A binder for this site on the twitching motility protein PilT, from the Terrabacteria group, has to cover helices and loops where charged and hydrophobic side chains lie close together. The chemical problem is to bury the greasy ones without stripping water from polar groups that then find no partner. Every structure and binding effect here, however plausible, is computed rather than measured.

The target sequence is: MSKQEIVYNVKEEIAMIQIIVGAKGKGKTKILIDKANSEIGAVKGNVFYLDKSNKIMYELNNKIRLINVKDYCIETPKEFIGFVCGLIAANHDLQKIYLDSFMKIACTCQEDISDVLDKIEMISTKFQVDFIISISINENDLPDTKKQNVIVAL

The starting nanobody, our first reference, is: EVQLVESGGGVVQPGRSLRLSCAASGFYLRIFDMHWVRQAPGKGLEWIGWIRPRGKTGYNPSLKSLVTISRDDSTNTLYLQMNSLRAEDTAIYYCARDDVGSGGRYLVYWGKGTLVTVSS

Predicted structure:
């Protein structure tokens, strides 16, 4: 049996958004990096990792494209969503996007985060792109409708 | 190196219960969805169910009442509990890691399997 072969397609519809939550400094970035580096071997298309800096450049597998969002004049959630859509439009093979420091790169806050996450989910479904998102928030403060997407709470 | 090793198979009498284990190495189980799949002699693969990092499960409707999937992230081990075993449950049982979410769930990394034979 091939390690790369898809043998069984699960019929249950699953949201392609995965969320990692926890307070700043709790290890979310380490988990996101570990997940990205472990998953890259199974991805055939392009993979992007969006962050607020280039600090983690040498911790990522070189097949993963690190983007410092702060380089691109992103100052509002609408600009961030436009930027993400632009990446998808320009990269036909894009399969996964890792979003580190989500509130910083999306220029959003706890009270506004639900709208931005809803838009990311719509983009994920429409374009068939997975999003794995690190958010510096307590799980209890995450919108209830997104708690089902949490894979790790620190 | 991602590795999955199933164990706990063997010969078991009809009506008995059995718990299979899947030891994971080379990755942290707690950040991946995991699956159990089986293949009876001369048959195709049959999906049993899946479990999310936080423990939510989904099962093949035809097997839902007979199986329970669980995980122990501290030992990096996945489990399949099977109850009221029947001769048709004779199969090689595999665990697999869910690595690709775009357009569906795709099982790329598999163990070698553990044989369960239900026989008197």
């Amino acid at each position: 049996m091939s390690k790369q072969e898809i043998v069984y397609n699960v019929k249950e519809e699953i949201a392609m958004i995965q969320i990692i939550v926890g307070a700043k400094g709790k290890g979310k970035t380490k988990i996101l990096i570990d997940k990205a580096n472990s998953e890259i071997g199974a991805v055939k298309g392009n993979v992007f990792y969006l962050d607020k800096s280039n600090k983690i450049m040498y911790e990522l597998n070189n097949k993963i494209r690190l983007i410092n969002v702060k380089d691109y004049c992103i100052e509002t959630p609408k600009e961030f969503i436009g930027f993400v859509c632009g990446l998808i439009a320009a990269n036909h093979d894009l399969q996964k996007i890792y979003l580190d420091s989500f509130m910083k790169i999306a220029c959003t806050c706890q009270e506004d985060i639900s709208d931005v996450l809803d838009k990311i989910e719509m983009i994920s479904t429409k374009f068939q792109v997975d999003f794995i998102i690190s958010i510096s928030i307590n799980e209890n403060d995450l919108p209830d409708t997104k708690k089902q997407n949490v894979i790790v709470a620190l | 190196e991602v590795q999955l090793v199933e164990s706990g198979g063997g010969v078991v009498q009809p009506g008995r219960s059995l718990r299979l284990s899947c030891a994971a190495s080379g990755f942290y189980l707690r950040i991946f969805d995991m699956h159990w799949v089986r293949q009876a002699p001369g048959k195709g693969l049959e999906w049993i169910g899946w479990i999310r990092p936080r423990g939510k499960t989904g099962y093949n409707p035809s097997l839902k009442s007979l199986v329970t999937i669980s995980r122990d992230d501290s030992t990096n081990t996945l489990y399949l509990q099977m109850n009221s075993l029947r001769a048709e449950d004779t199969a090689i049982y595999y665990c697999a890691r869910d690595d690709v979410g775009s357009g569906g769930r795709y099982l790329v990394y598999w163990g070698k399997g553990t044989l369960v034979t239900v026989s008197s």

Numbering runs sequentially along each chain, without an antibody scheme. Each variant is built on the reference, the best design so far, and replaces it only by ranking higher.

With p.Ile31Phe, the predicted association with the target deteriorates. The binder's Ile31, in CDR1, rests against Lys35 on a target helix and hydrogen-bonds to it through the backbone. The phenylalanine variant cannot be placed reliably, perhaps because the ring needs more room than the helix allows.

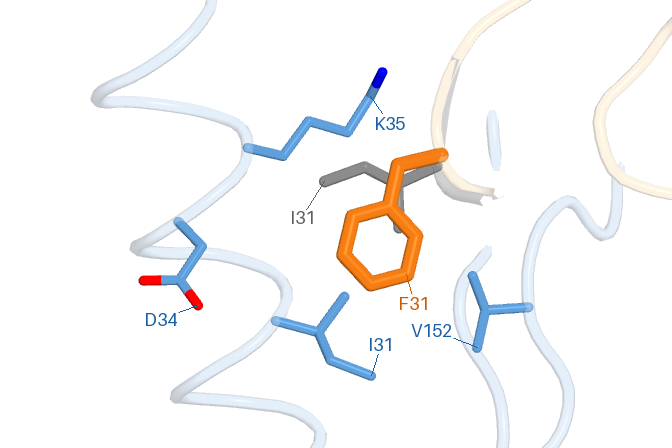
The p.Ile31Phe swap, old side chain gray and new orange, with target Ile31, Asp34, Lys35 and Val152 in blue. Only one of the repeated predictions is pictured each time, with dashes for its possible hydrogen bonds; only those that persist from model to model count as bonds in the text.

Carrying p.Ile31Lys, the modelled complex appears less stable than the reference. No dependable pose emerges to show what becomes of the contact with target Lys35, but setting another positive charge beside it is a plausible cost.

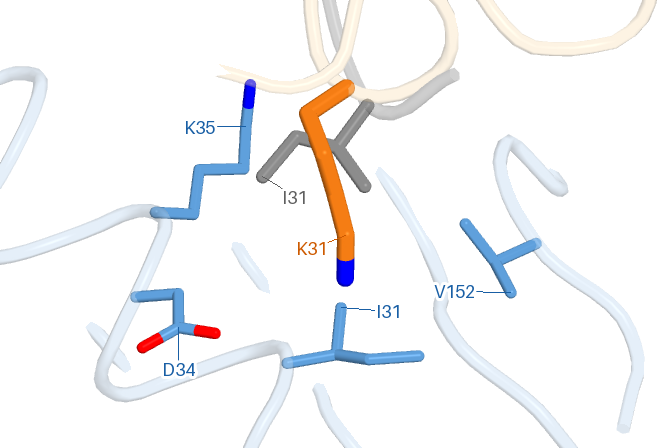
The p.Ile31Lys variant laid onto the earlier pose, with target Asp34 and Lys35.

For binding, p.Arg54His is predicted to be detrimental. Arg54, in CDR2, forms a salt bridge with target Glu139 and lies against target Val150 and Ile151. Histidine is shorter and mostly neutral, so it probably cannot do both jobs, though its placement is uncertain.

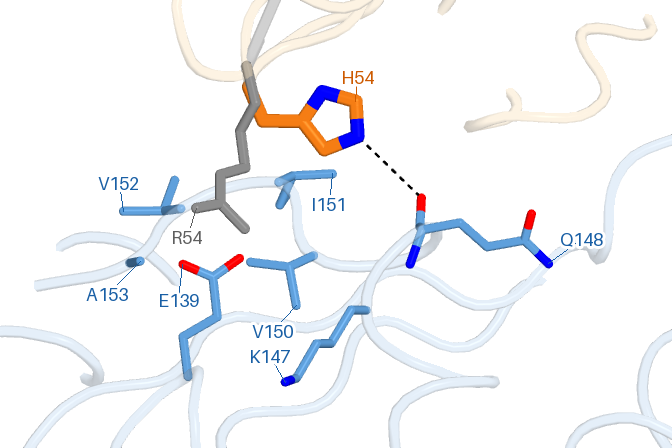
The p.Arg54His swap with target Glu139, Val150 and Ile151.

Putting p.Phe32Leu on the binder sends computed binding down. Phe32, in CDR1, covers Ser38 and Glu39 on the target helix. With leucine the docking is unresolved, which suggests that a flat ring suits this surface better than a branched chain.

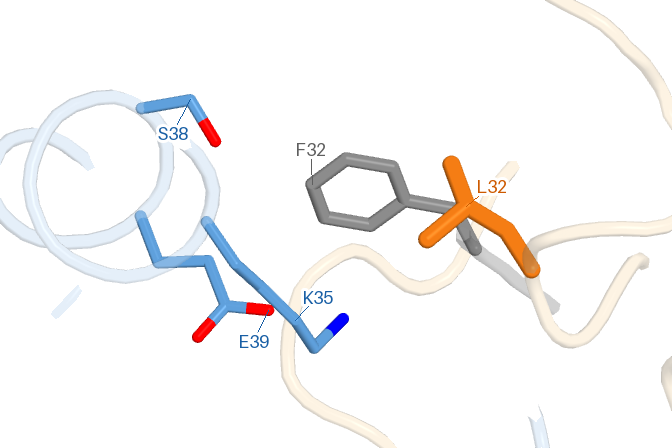
The p.Phe32Leu swap with target Lys35, Ser38 and Glu39.

For the variant pairing p.Phe32Leu with p.Arg54Tyr, the result is a loss of predicted binding. It gives up both the ring on the helix and the charge facing target Glu139, and finds no convincing pose. Leucine already lost alone, so the tyrosine's share is unknown.

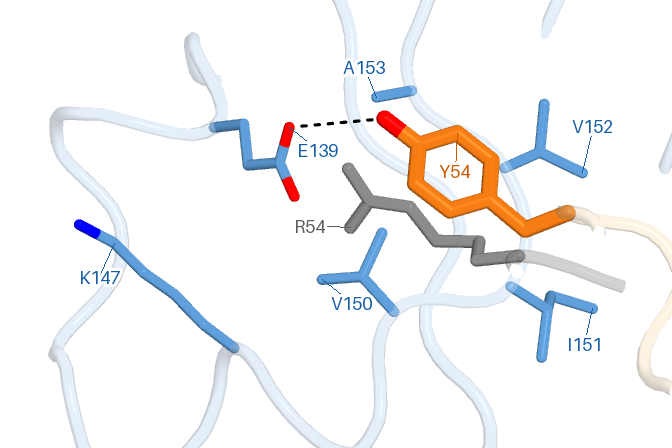
The p.Arg54Tyr swap with target Glu139, Val150 and Ile151.

With p.Phe32Tyr, the modelled association improves. The ring stays against target Glu39 and now hydrogen-bonds to it, as a hydroxyl beside a carboxylate readily does. That seems to outweigh losses in CDR3, where Asp99 leaves target Ala42 and Gly101 loses its backbone bond to target Asp130. Tyr32 enters the reference.

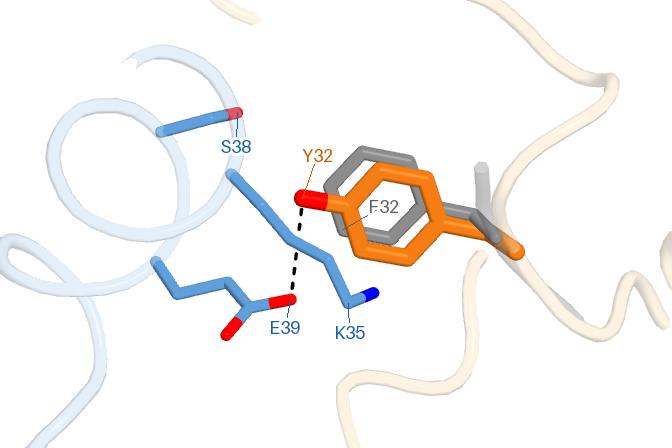
The p.Phe32Tyr swap with target Lys35, Ser38 and Glu39.

Carrying p.Ile31Thr and p.Gly103Ser, the computed complex appears about as stable as the reference. Threonine preserves isoleucine's packing and backbone bond with target Lys35. In CDR3, Gly103 had a backbone bond to target Gln128, whereas serine finds no lasting partner. The swaps may be neutral or may cancel, and the reference stands.

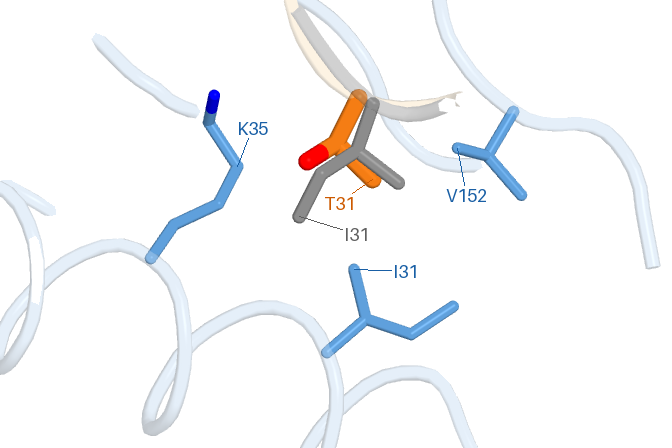
The p.Ile31Thr swap with target Ile31, Lys35 and Val152.

For binding, p.Pro53Met is predicted to be severely detrimental. Pro53, in CDR2, sits against target Ile151, and with methionine the model cannot settle on an arrangement. I suspect this spot accepts only a compact side chain.

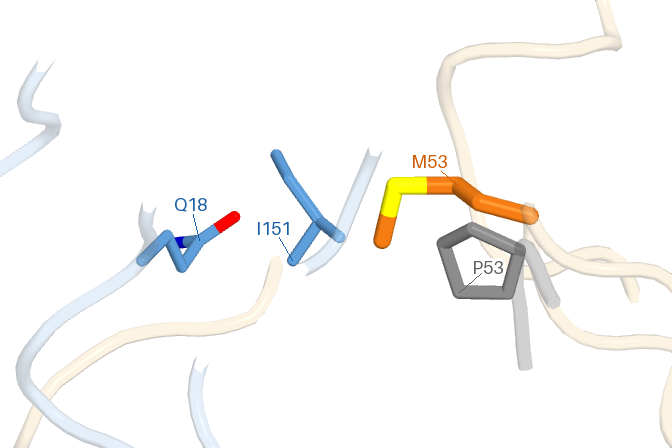
The p.Pro53Met swap with target Gln18 and Ile151.

Putting p.Ile31Thr and p.Val100Thr on the binder sends computed binding up. Thr31 again holds target Lys35. In CDR3, Val100 grazed target Gln18, Lys96 and Asp130, while Thr100 brushes only Asp130; framework Trp47 gains target Val7. A hydroxyl may suit the polar surroundings of position 100, but neither swap is isolated. Both are carried forward.

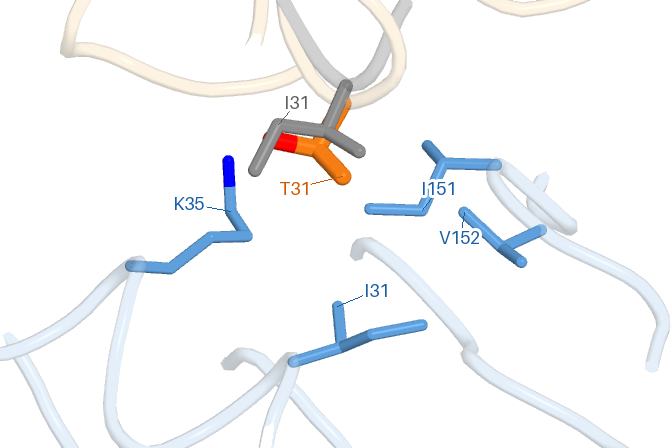
The p.Ile31Thr swap with target Lys35, Ile151 and Val152.

For p.Asp99Pro, the result is a loss of predicted binding. Asp99, in CDR3, has a backbone hydrogen bond to target Lys96, which proline scarcely reaches. The binder shifts, its Leu107 meeting target Ile6 as its Trp47 leaves target Val7. Proline lacks an amide hydrogen and restricts the backbone, and either could be responsible.

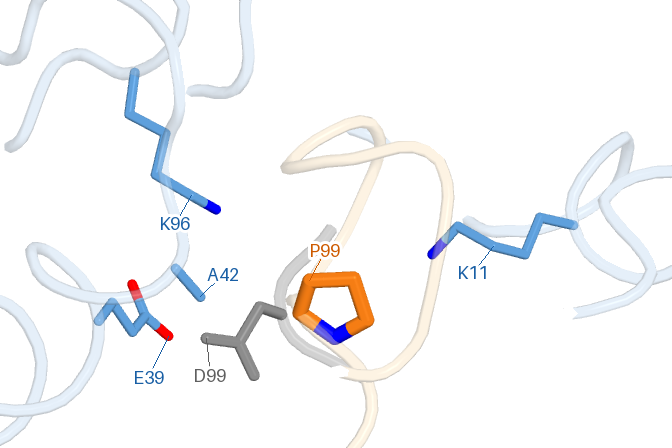
The p.Asp99Pro swap with target Glu39, Ala42 and Lys96.

With p.Asp99Lys and p.Arg105Leu, the modelled association deteriorates sharply. These CDR3 positions had hydrogen-bonded to target Lys96 and Gln128 respectively, and the variant has no trustworthy pose. One charge is reversed and another removed, so the blame cannot be divided.

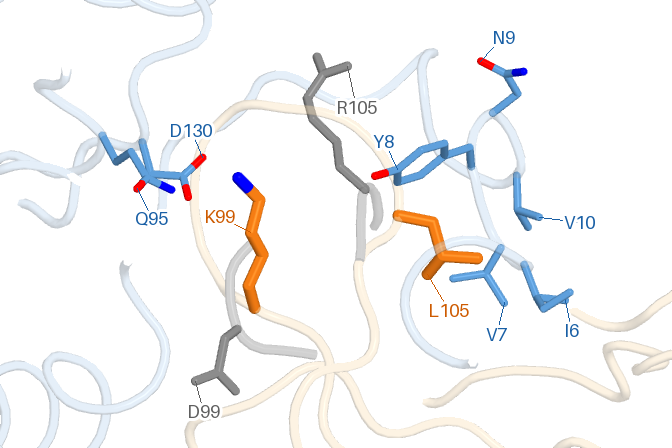
The p.Asp99Lys and p.Arg105Leu variant laid onto the earlier pose, with target Tyr8, Gln95 and Asp130.

Carrying p.Arg30Met and p.Tyr106Arg, the computed complex appears more stable than the reference. In CDR1, Arg30 skimmed target Ile151, Val152 and Leu154, and methionine skims target Ile31, Ile151 and Val152. In CDR3, position 106 trades a faint contact with target Gln4 for equally faint ones with Ala42 and Lys44. Methionine suits its hydrophobic neighbours, but such light touches explain little. The gain may come from a shift in pose, which brings binder Tyr28 onto target Ile31 and lets binder Tyr32 and Ser102 hydrogen-bond to target Ser38 and the Gln128 backbone, respectively. Both swaps are kept.

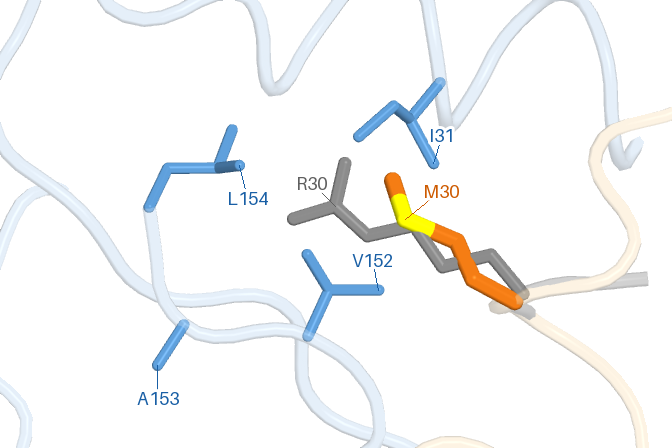
The p.Arg30Met swap with target Ile31, Val152 and Leu154.

For binding, p.Arg105Ser is predicted to be detrimental. The binder's Arg105 now lies along target Val7 and Tyr8, whereas serine only grazes target Gln4. The long side chain apparently supplies packing that a new contact between framework Trp110 and target Ile6 does not replace.

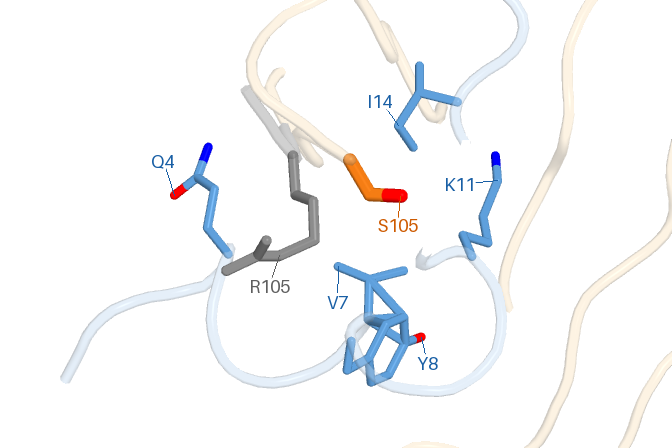
The p.Arg105Ser swap with target Gln4, Val7 and Tyr8.

Putting p.Ser102Asp and p.Arg106Glu on the binder sends computed binding far down. Ser102 had hydrogen-bonded to target Asp130 and the Gln128 backbone; aspartate instead leans on target Gln95. Position 106 remains marginal, moving from target Ala42 and Lys44 to Gln4, and binder Asp99 regains Ala42. Repulsion from Asp130 is a reasonable guess, although both acids arrive together.

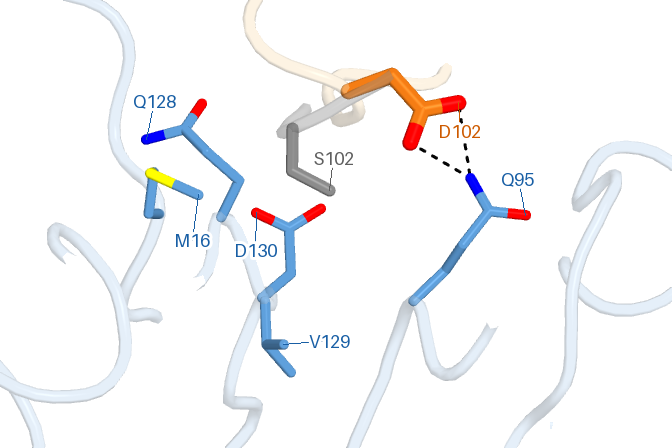
The p.Ser102Asp swap with target Gln95, Gln128 and Asp130.

For p.Pro53Thr, the result is a gain in predicted binding. Threonine keeps proline's packing against target Ile151 and adds a hydrogen bond to its backbone, so a small residue able to donate one seems to fit. Elsewhere, binder Met30, Leu45 and Arg105 pick up target Val152, Lys3 and Val10, respectively. Thr53 joins the reference.

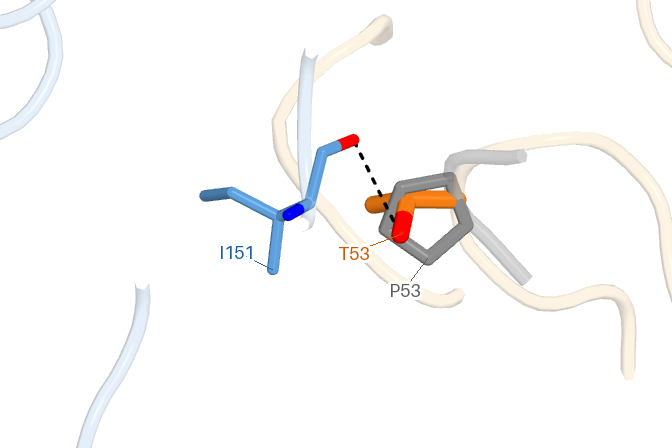
The p.Pro53Thr swap with target Ile151.

With p.Ser102Ala and p.Leu107Ser, the modelled association deteriorates greatly. Alanine retains the backbone bond to target Asp130 but loses Gln128. Leu107, also in CDR3, had rested on target Tyr8, while serine merely brushes target Gln4 and Ala42. Binder Trp50 and Arg105 lose target Val10, and Arg105 loses Ile14 too. New contacts, including a salt bridge from binder Asp33 to target Lys11, evidently fall short, and either swap could dominate.

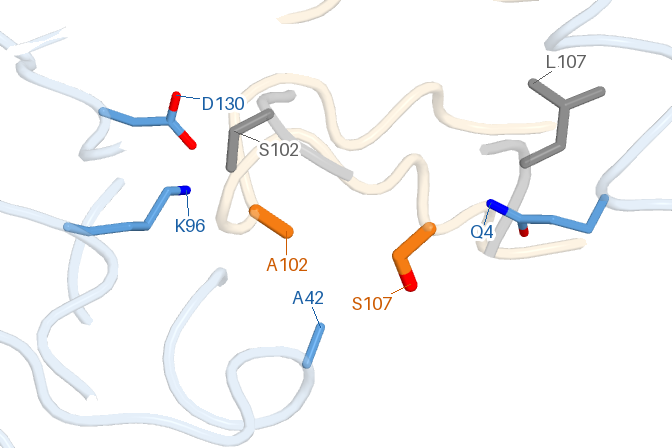
The p.Ser102Ala and p.Leu107Ser swaps, old binder laid onto the new pose, with target Gln4, Ala42 and Asp130.

Carrying p.Thr53Ile and p.Arg105Glu, the computed complex appears far less stable than the reference. Thr53 had bonded to the backbone of target Ile151, and Arg105 had spanned target Tyr8, Val10 and Ile14, hydrogen-bonding to Tyr8 and the Glu12 backbone. No clear pose survives. Isoleucine lacks the hydroxyl, and glutamate may be repelled by target Glu12 and Glu13, but the effects cannot be separated.

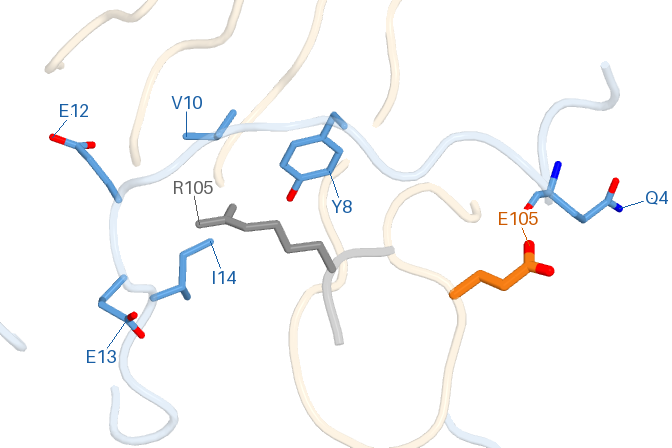
The p.Arg105Glu swap laid onto the earlier pose, with target Tyr8, Val10, Glu12 and Ile14.

The best design overall therefore carries p.Arg30Met, p.Ile31Thr, p.Phe32Tyr, p.Pro53Thr, p.Val100Thr and p.Tyr106Arg. It is predicted to bind far better than the start, with a confidently modelled interface.

Its sequence is: EVQLVESGGGVVQPGRSLRLSCAASGFYLMTYDMHWVRQAPGKGLEWIGWIRTRGKTGYNPSLKSLVTISRDDSTNTLYLQMNSLRAEDTAIYYCARDDTGSGGRRLVYWGKGTLVTVSS

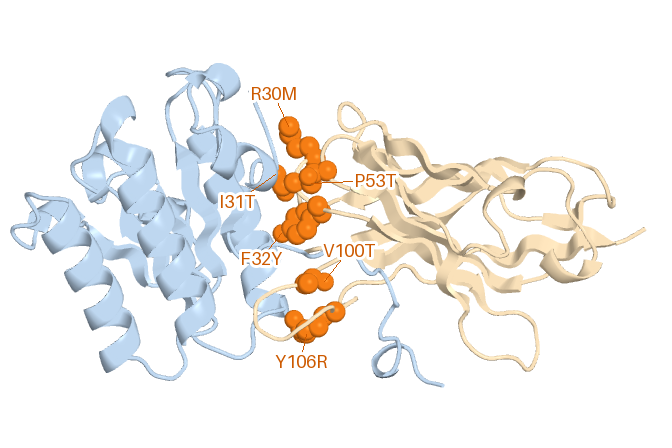
The whole final complex, target pale blue and binder pale orange, with side chains that differ from the start as orange spheres.

Along the target helix, the predictions favor tyrosine at binder position 32, offering a ring to Glu39 and hydrogen bonds to Ser38 and Glu39. Position 31 takes threonine or isoleucine against target Lys35, and fares worse with phenylalanine or lysine. Near the target's C-terminus, they favor a compact hydrogen-bond donor at binder position 53 for Ile151, and arginine at 54 to reach Glu139.

In CDR3, they favor keeping Arg105 stretched across target Tyr8, Val10 and Ile14 and, on the evidence of paired swaps, Ser102 beside target Gln128 and Asp130 and Leu107 on Tyr8. The binder's Met30, Thr100 and Arg106 fit the final model without individual proof of benefit. The changes to avoid, by these predictions, are a long side chain at 53, proline at 99, shortening the arginine at 54 or 105, and, more tentatively, adding acids to CDR3.